The target is the DUF732 domain-containing protein from Williamsia herbipolensis, possibly just one domain of it.

Target sequence: MTGVAAALVVSVAACGSTAAPSATGSSSSSVSPPSSASRTPSPAEQSAAAELEKAIGATRDQAFLGILQISSLQYGDLKFADDATLVATAQKTCTDLASGAPRQSVVTEVAQNYGGDTRRADFFVTQATSTFCP

Starting nanobody (VHH), numbered sequentially along the chain: QVQLQESGGGLVQPGGSLRLSCTASESTSSIFLMGWYRQISGKERELVARILSNGDFTDYSDSVKGRFTITRDNTKNTVYLQMNSLKRGDTAVYYCNAYRIKDDRVQEIWGQGTQVTVSS

Predicted structure:
């Protein structure tokens, strides 16, 4: 009953031909053109890496959103809402901290967007602070 | 203005190790991403490793994954690249890089580079 020995992935090792990350300067926000590095990232990593490269050459909001996108590979989905809501939540995080709210309260409030997951919320608050707080 | 100072480059045999350091000249509160790129002679500059200044995210190129480790010390405004199991193909100028928010824009900052030579 363990007879799926032929479930061997017949993978032809595609030797020598690496999928170079394709990057085009698509918008005015893409001042960091994609690397011609020899890396061969997975499809999900390629998409996240392209978003980060675009965000690095862009505005504060785009940089923040790009960081959330790439970090979702390690943390699970960090984008709990549309981009405008994510940015507004980050701005509110910074306003609350500047008004003297304890950081733990702010993390707990953000965690409501993650089903109570304080690890993702803590990451969100840290990045919001780094990108939106003076 | 923020300046980046690299150190730790040099000559090493294949299989050896080096540790690179990069220190930012000012407070890094607005720096959100730091890392290392390298330029192998005759090639374009490529990502090696990068780390969020205030989180657990790290990103490595596949060519160094498992051999290189990036870490940070925010109290010293410094990132480190521990480079183990060095190969001749790792010979390059290694550049520290940082991204910060200034005037609601992302500003890219580069160090001057440090030479790493792996030769038998």
């Amino acid at each position: 009953m363990t007879g799926v020995a032929a479930a061997l992935v017949v993978s032809v090792a595609a030797c020598g031909s690496t999928a170079a990350p394709s990057a085009t300067g698509s918008s005015s926000s893409s001042v960091s053109p994609p690397s011609s590095a020899s890396r061969t990232p997975s499809p999900a990593e390629q998409s996240a890496a392209a978003e980060l490269e675009k965000a690095i050459g862009a505005t504060r909001d785009q940089a923040f959103l790009g960081i959330l996108q790439i970090s979702s590979l390690q943390y699970g989905d960090l984008k709990f809402a549309d981009d405008a809501t994510l940015v507004a939540t980050a701005q509110k995080t910074c306003t609350d901290l500047a008004s003297g709210a304890p950081r733990q309260s702010v993390v707990t409030e953000v965690a409501q967007n993650y089903g109570g997951d304080t690890r993702r919320a803590d990451f969100f608050v840290t990045q919001a602070t780094s990108t939106f707080c003076p | 203005q923020v300046q980046l100072q690299e150190s730790g480059g040099g000559l090493v045999q294949p299989g050896g190790s080096l540790r690179l350091s990069c220190t930012a000249s000012e407070s890094t509160s607005s720096i959100f991403l730091m890392g290392w790129y390298r330029q192998i002679s005759g090639k374009e500059r490529e990502l090696v490793a990068r780390i969020l200044s205030n989180g657990d995210f790290t990103d490595y190129s596949d060519s160094v994954k498992g051999r290189f480790t990036i870490t940070r010390d925010n109290t010293k405004n410094t990132v480190y690249l521990q480079m183990n199991s060095l190969k001749r193909g790792d010979t390059a100028v290694y550049y520290c890089n940082a991204y910060r928010i200034k005037d609601d824009r992302v500003q890219e900052i580069w160090g001057q580079g440090t030479q790493v030579t792996v030769s038998s």

All structures and effects described here came from computational prediction, and none was checked by experiment.

The first variant, L52N in the nanobody's CDR2, ranked lower than the starting design, which served as the first template. The mutation replaced a hydrophobic side chain with a polar amide of similar size. Neither design could be placed reliably on the target, so the loss could not be traced to a contact.

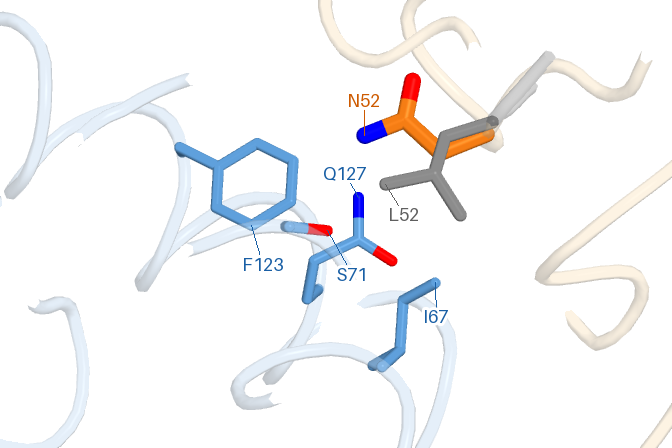
L52N near target I67, S71, F123 and Q127, with the old side chain in gray, the new one in orange and target residues in blue. Here and below, any dashes link polar atoms that lie close in one sampled model; a bond that most other predictions lack is treated as absent in the text.

R50T, also in CDR2, was predicted to be deleterious. A long, positively charged side chain gave way to a short, neutral one, but the binding mode remained uncertain and offered no explanation.

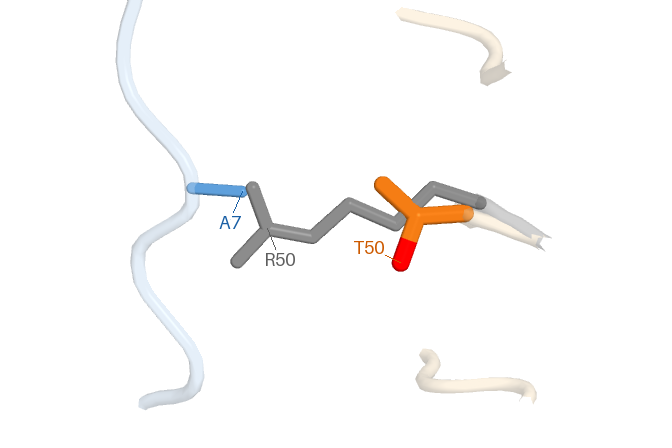
R50T near target A7, with the old binder laid onto the new pose.

In CDR3, D104S gave a predicted loss. Serine kept the position small and polar while removing its negative charge. Again, there were no dependable contacts to compare.

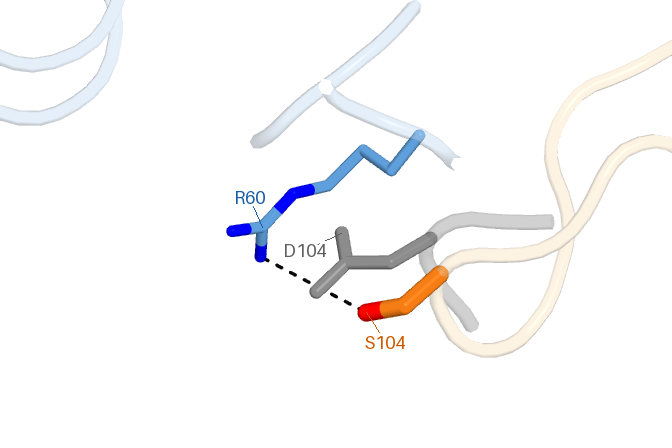
D104S near target R60, with the old binder laid onto the new pose.

L52S ranked worse than the template, and its placement was equally unsettled. Both polar replacements of the binder's L52 had now lost to leucine, which hinted that hydrophobic character was useful there.

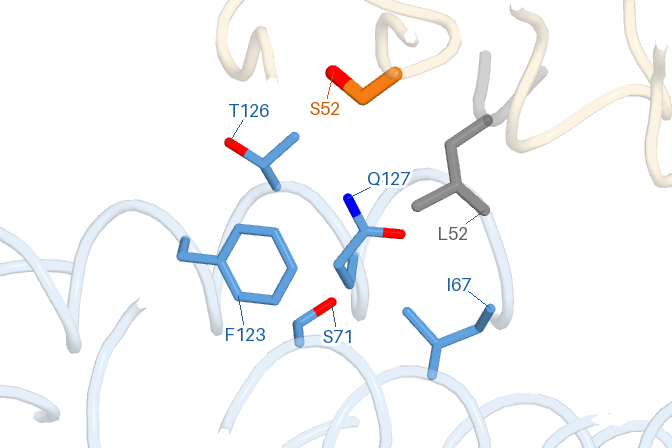
L52S with target I67, S71, F123, T126 and Q127.

The CDR2 variant T58D was predicted to bind worse. It exchanged a branched, neutral side chain for a carboxylate, with no trustworthy geometry to show why that mattered.

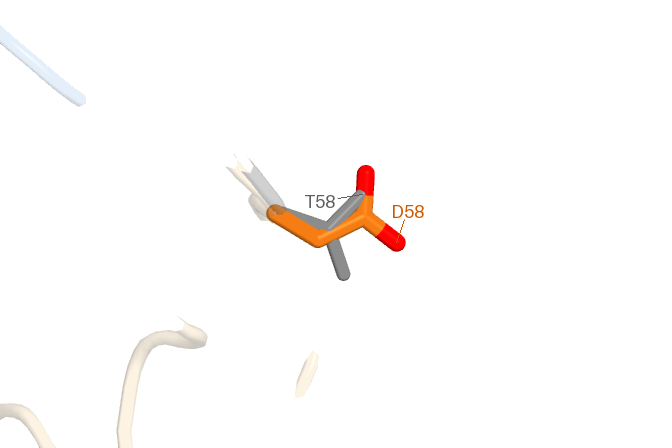
T58D, with the old binder laid onto the new pose and no target residue close enough to draw.

V106F, in CDR3, ranked lower. The position stayed hydrophobic but became much bulkier. As the complex was still poorly defined, it was unclear whether size was the problem.

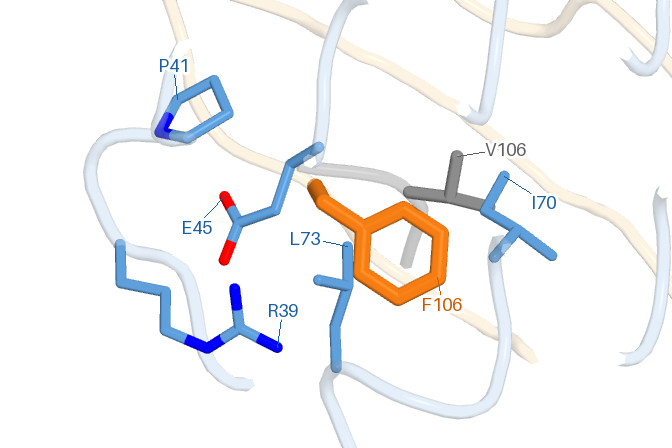
V106F with target R39, P41, E45, I70 and L73, the old binder laid onto the new pose.

R105E, a charge reversal in CDR3, was predicted to be beneficial and became the template. The nanobody now adopted a well-defined position on the target, yet E105 itself only grazed A58 in a target loop, too little to account for the gain. One possibility was that removing a positive charge eased the approach of CDR3 to the target's R60, which paired with the neighbouring binder residue D104.

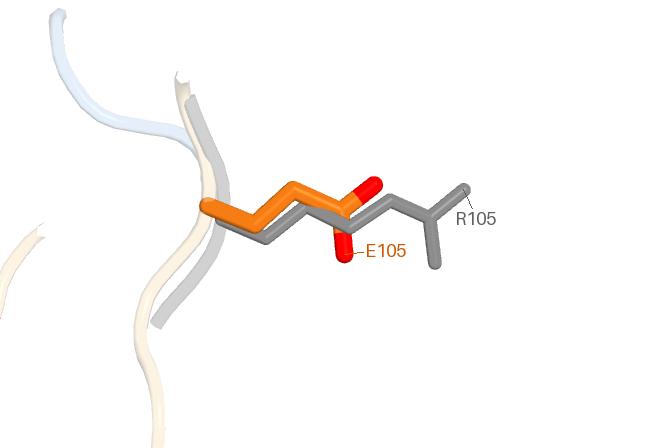
R105E, with the old binder laid onto the new pose and no target residue near enough to be shown.

With N54K in CDR2, the new template suffered a large predicted loss. The binder's N54 had formed hydrogen bonds to Q127 and S130 on a helix near the target's C-terminus, whereas the variant had no reliable binding mode. A short amide can both donate and accept hydrogen bonds. Lysine is longer, charged and only a donor, so it probably could not reproduce that arrangement.

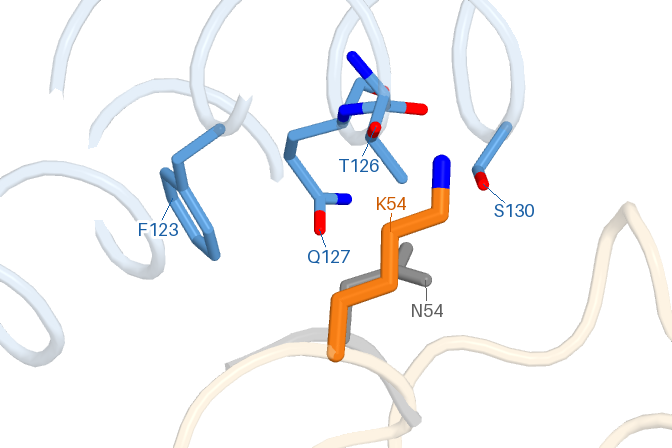
N54K with target F123, T126, Q127 and S130, the variant laid onto the earlier design's pose.

D104Y ranked far lower. In the template, D104 had lain against the target's R60, forming a salt bridge with it and a hydrogen bond between the two backbones. With tyrosine, the placement became uncertain. Serine and tyrosine differ greatly in size but both lack the negative charge, so their shared failure suggested that the carboxylate mattered, although serine had been tried before a pose was established.

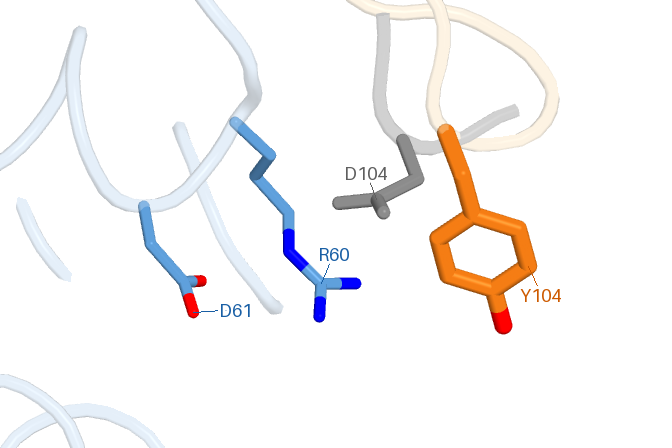
D104Y with target R60 and D61, the variant laid onto the earlier design's pose.

R50M was predicted to bind much worse. The binder's R50 had done double duty on a target helix, resting against L52 and forming a salt bridge with E53. The methionine variant no longer settled into a clear position. Methionine can mimic the hydrophobic stem of arginine but, like the threonine tried earlier, carries no charge, so the ion pair was probably the important part.

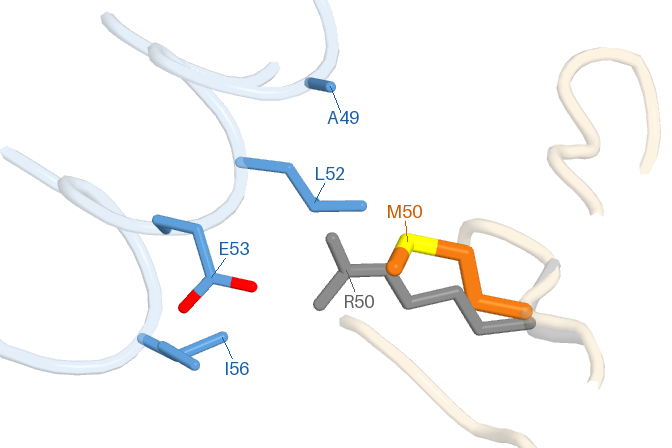
R50M with target A49, L52, E53 and I56, the variant laid onto the earlier design's pose.

The CDR2 mutation D56Y was strongly deleterious in the prediction. D56 had sat against the target's Q74, and with tyrosine in its place the complex became ill-defined. A large ring may have been hard to accommodate where a short, polar side chain had met the glutamine.

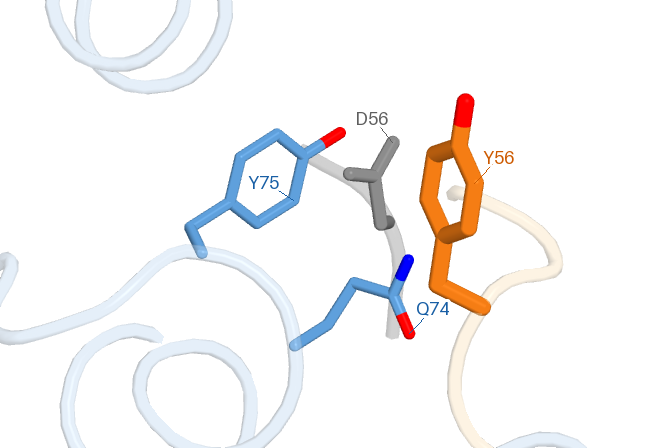
D56Y with target Q74 and Y75.

The double variant S29R/S53I, spanning CDR1 and CDR2, ranked higher and was carried forward as the template. S29 had only brushed the target's S130. R29 reached the backbone of target T129, C133 and P134 with hydrogen bonds, while its own backbone bonded to S130. Arginine suits such a site because its long side chain can present donors to exposed carbonyl oxygens. Binder position 53 made no lasting target contact as either serine or isoleucine, although the adjacent binder L52 gained packing against target I70. The new bonds made R29 the more obvious contributor, but the mutations arrived together and neither could be credited alone.

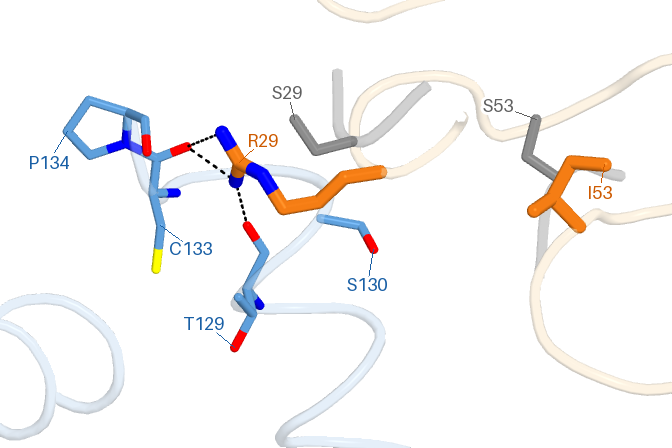
S29R/S53I with target T129, S130, C133 and P134.

R29I, which left I53 in place, ranked far worse. Isoleucine made only glancing contact with the target's S130, and the hydrogen bonds of R29 were gone. The pose shifted, and the binder's N54 also lost its bond to target Q127. This supported a real role for arginine in this template, probably in anchoring CDR1 to the end of the target chain with donors that isoleucine lacks.

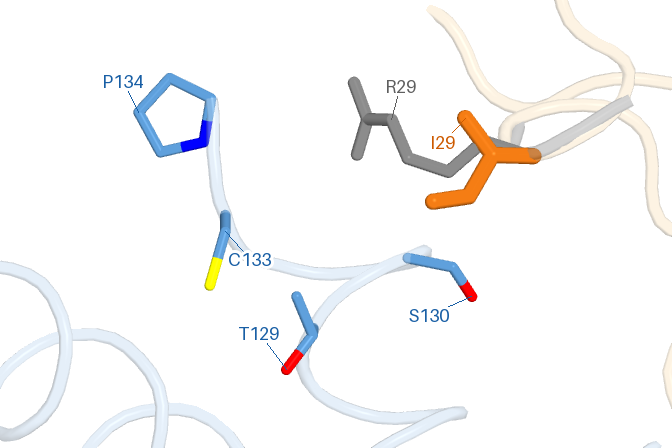
R29I with target T129, S130, C133 and P134.

D56R brought a large predicted loss. In the current template, D56 lay against the target's Q74 and hydrogen-bonded to it through both backbone and side chain. Arginine kept the packing and the backbone bond but lost the side-chain bond. The nanobody also moved, and its F57 came away from target A48. Together with D56Y, this suggested that the position needed a compact hydrogen-bond acceptor and tolerated bulky replacements poorly.

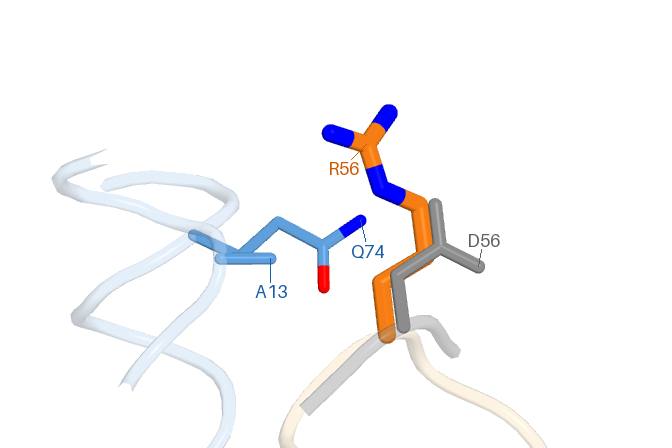
D56R with target A13 and Q74, the old binder laid onto the new pose.

I101F, in CDR3, was predicted to bind much better and became the template. Isoleucine had packed against the target's R60 and T131. Phenylalanine kept these contacts and extended to A63 and I67, so the broader ring probably filled a largely nonpolar space between target helices more completely. The gain came even though the binder's R29 lost its hydrogen bonds to the backbone of T129 and C133. Better packing apparently outweighed those polar contacts.

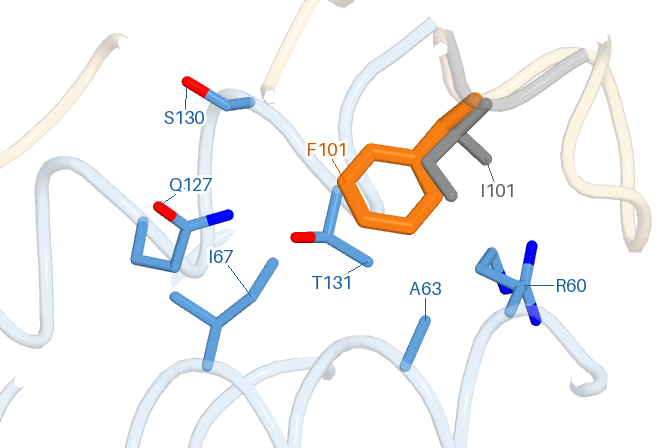
I101F with target R60, A63, I67, Q127, S130 and T131.

Y99R, also in CDR3, ranked lower. Both tyrosine and arginine lay against the target's I56. Elsewhere, the binder's F101 gained contact with target S130, while its V106 lost contact with I56. A flat aromatic ring was probably a better partner for this hydrophobic residue than a flexible, charged chain, and may have helped hold V106 beside it.

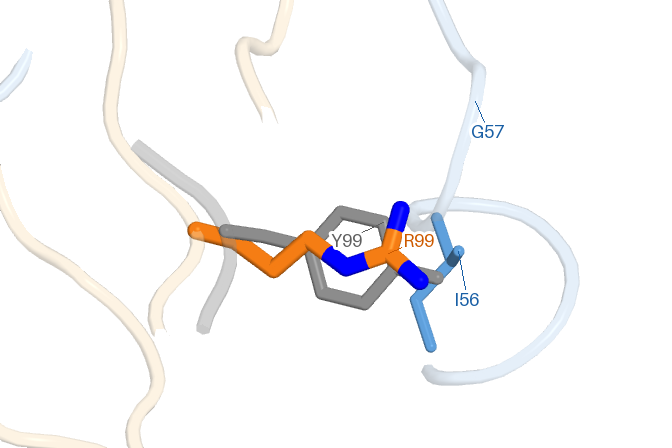
Y99R with target I56 and G57.

The best design overall was therefore the I101F variant, carrying S29R/S53I/I101F/R105E. It ranked far higher than the starting nanobody and had a confidently predicted interface.

Final sequence: QVQLQESGGGLVQPGGSLRLSCTASESTRSIFLMGWYRQISGKERELVARILINGDFTDYSDSVKGRFTITRDNTKNTVYLQMNSLKRGDTAVYYCNAYRFKDDEVQEIWGQGTQVTVSS

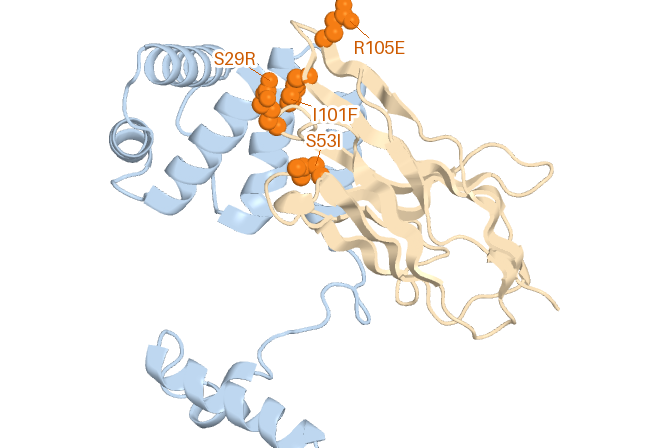
The final complex, with the target in pale blue, the binder in pale orange and the side chains that differ from the start as orange spheres.

For this target, the predictions favored hydrophobic coverage of its helices, surrounded by well-matched polar contacts. Binder F101 supplied a broad aromatic ring against target R60, A63, I67 and T131. Binder Y99 and V106 covered target I56, and binder L52 met target I67 and I70. The binder's F32, L33 and F57, which were never varied, completed the packing over target A48, L52, I56, I67, I70 and L73.

Around this core, the predictions favored a positive charge at binder position 50 for target E53 and a negative one at 104 for target R60. They preferred short polar side chains at 54, for target Q127 and S130, and at 56, for target Q74. Arginine was favored at 29, although only its backbone bond to target S130 persisted in the final model. Glutamate was preferred to arginine at 105 without a clear contact to explain it, and the contribution of I53 remained unresolved.

The changes to avoid, by these predictions, were neutralizing either salt bridge, putting long or bulky residues at binder positions 54 or 56, and replacing R29 with isoleucine or Y99 with arginine. Polar residues at 52, aspartate at 58 and phenylalanine at 106 were also disfavored, though only in a background whose binding mode was uncertain.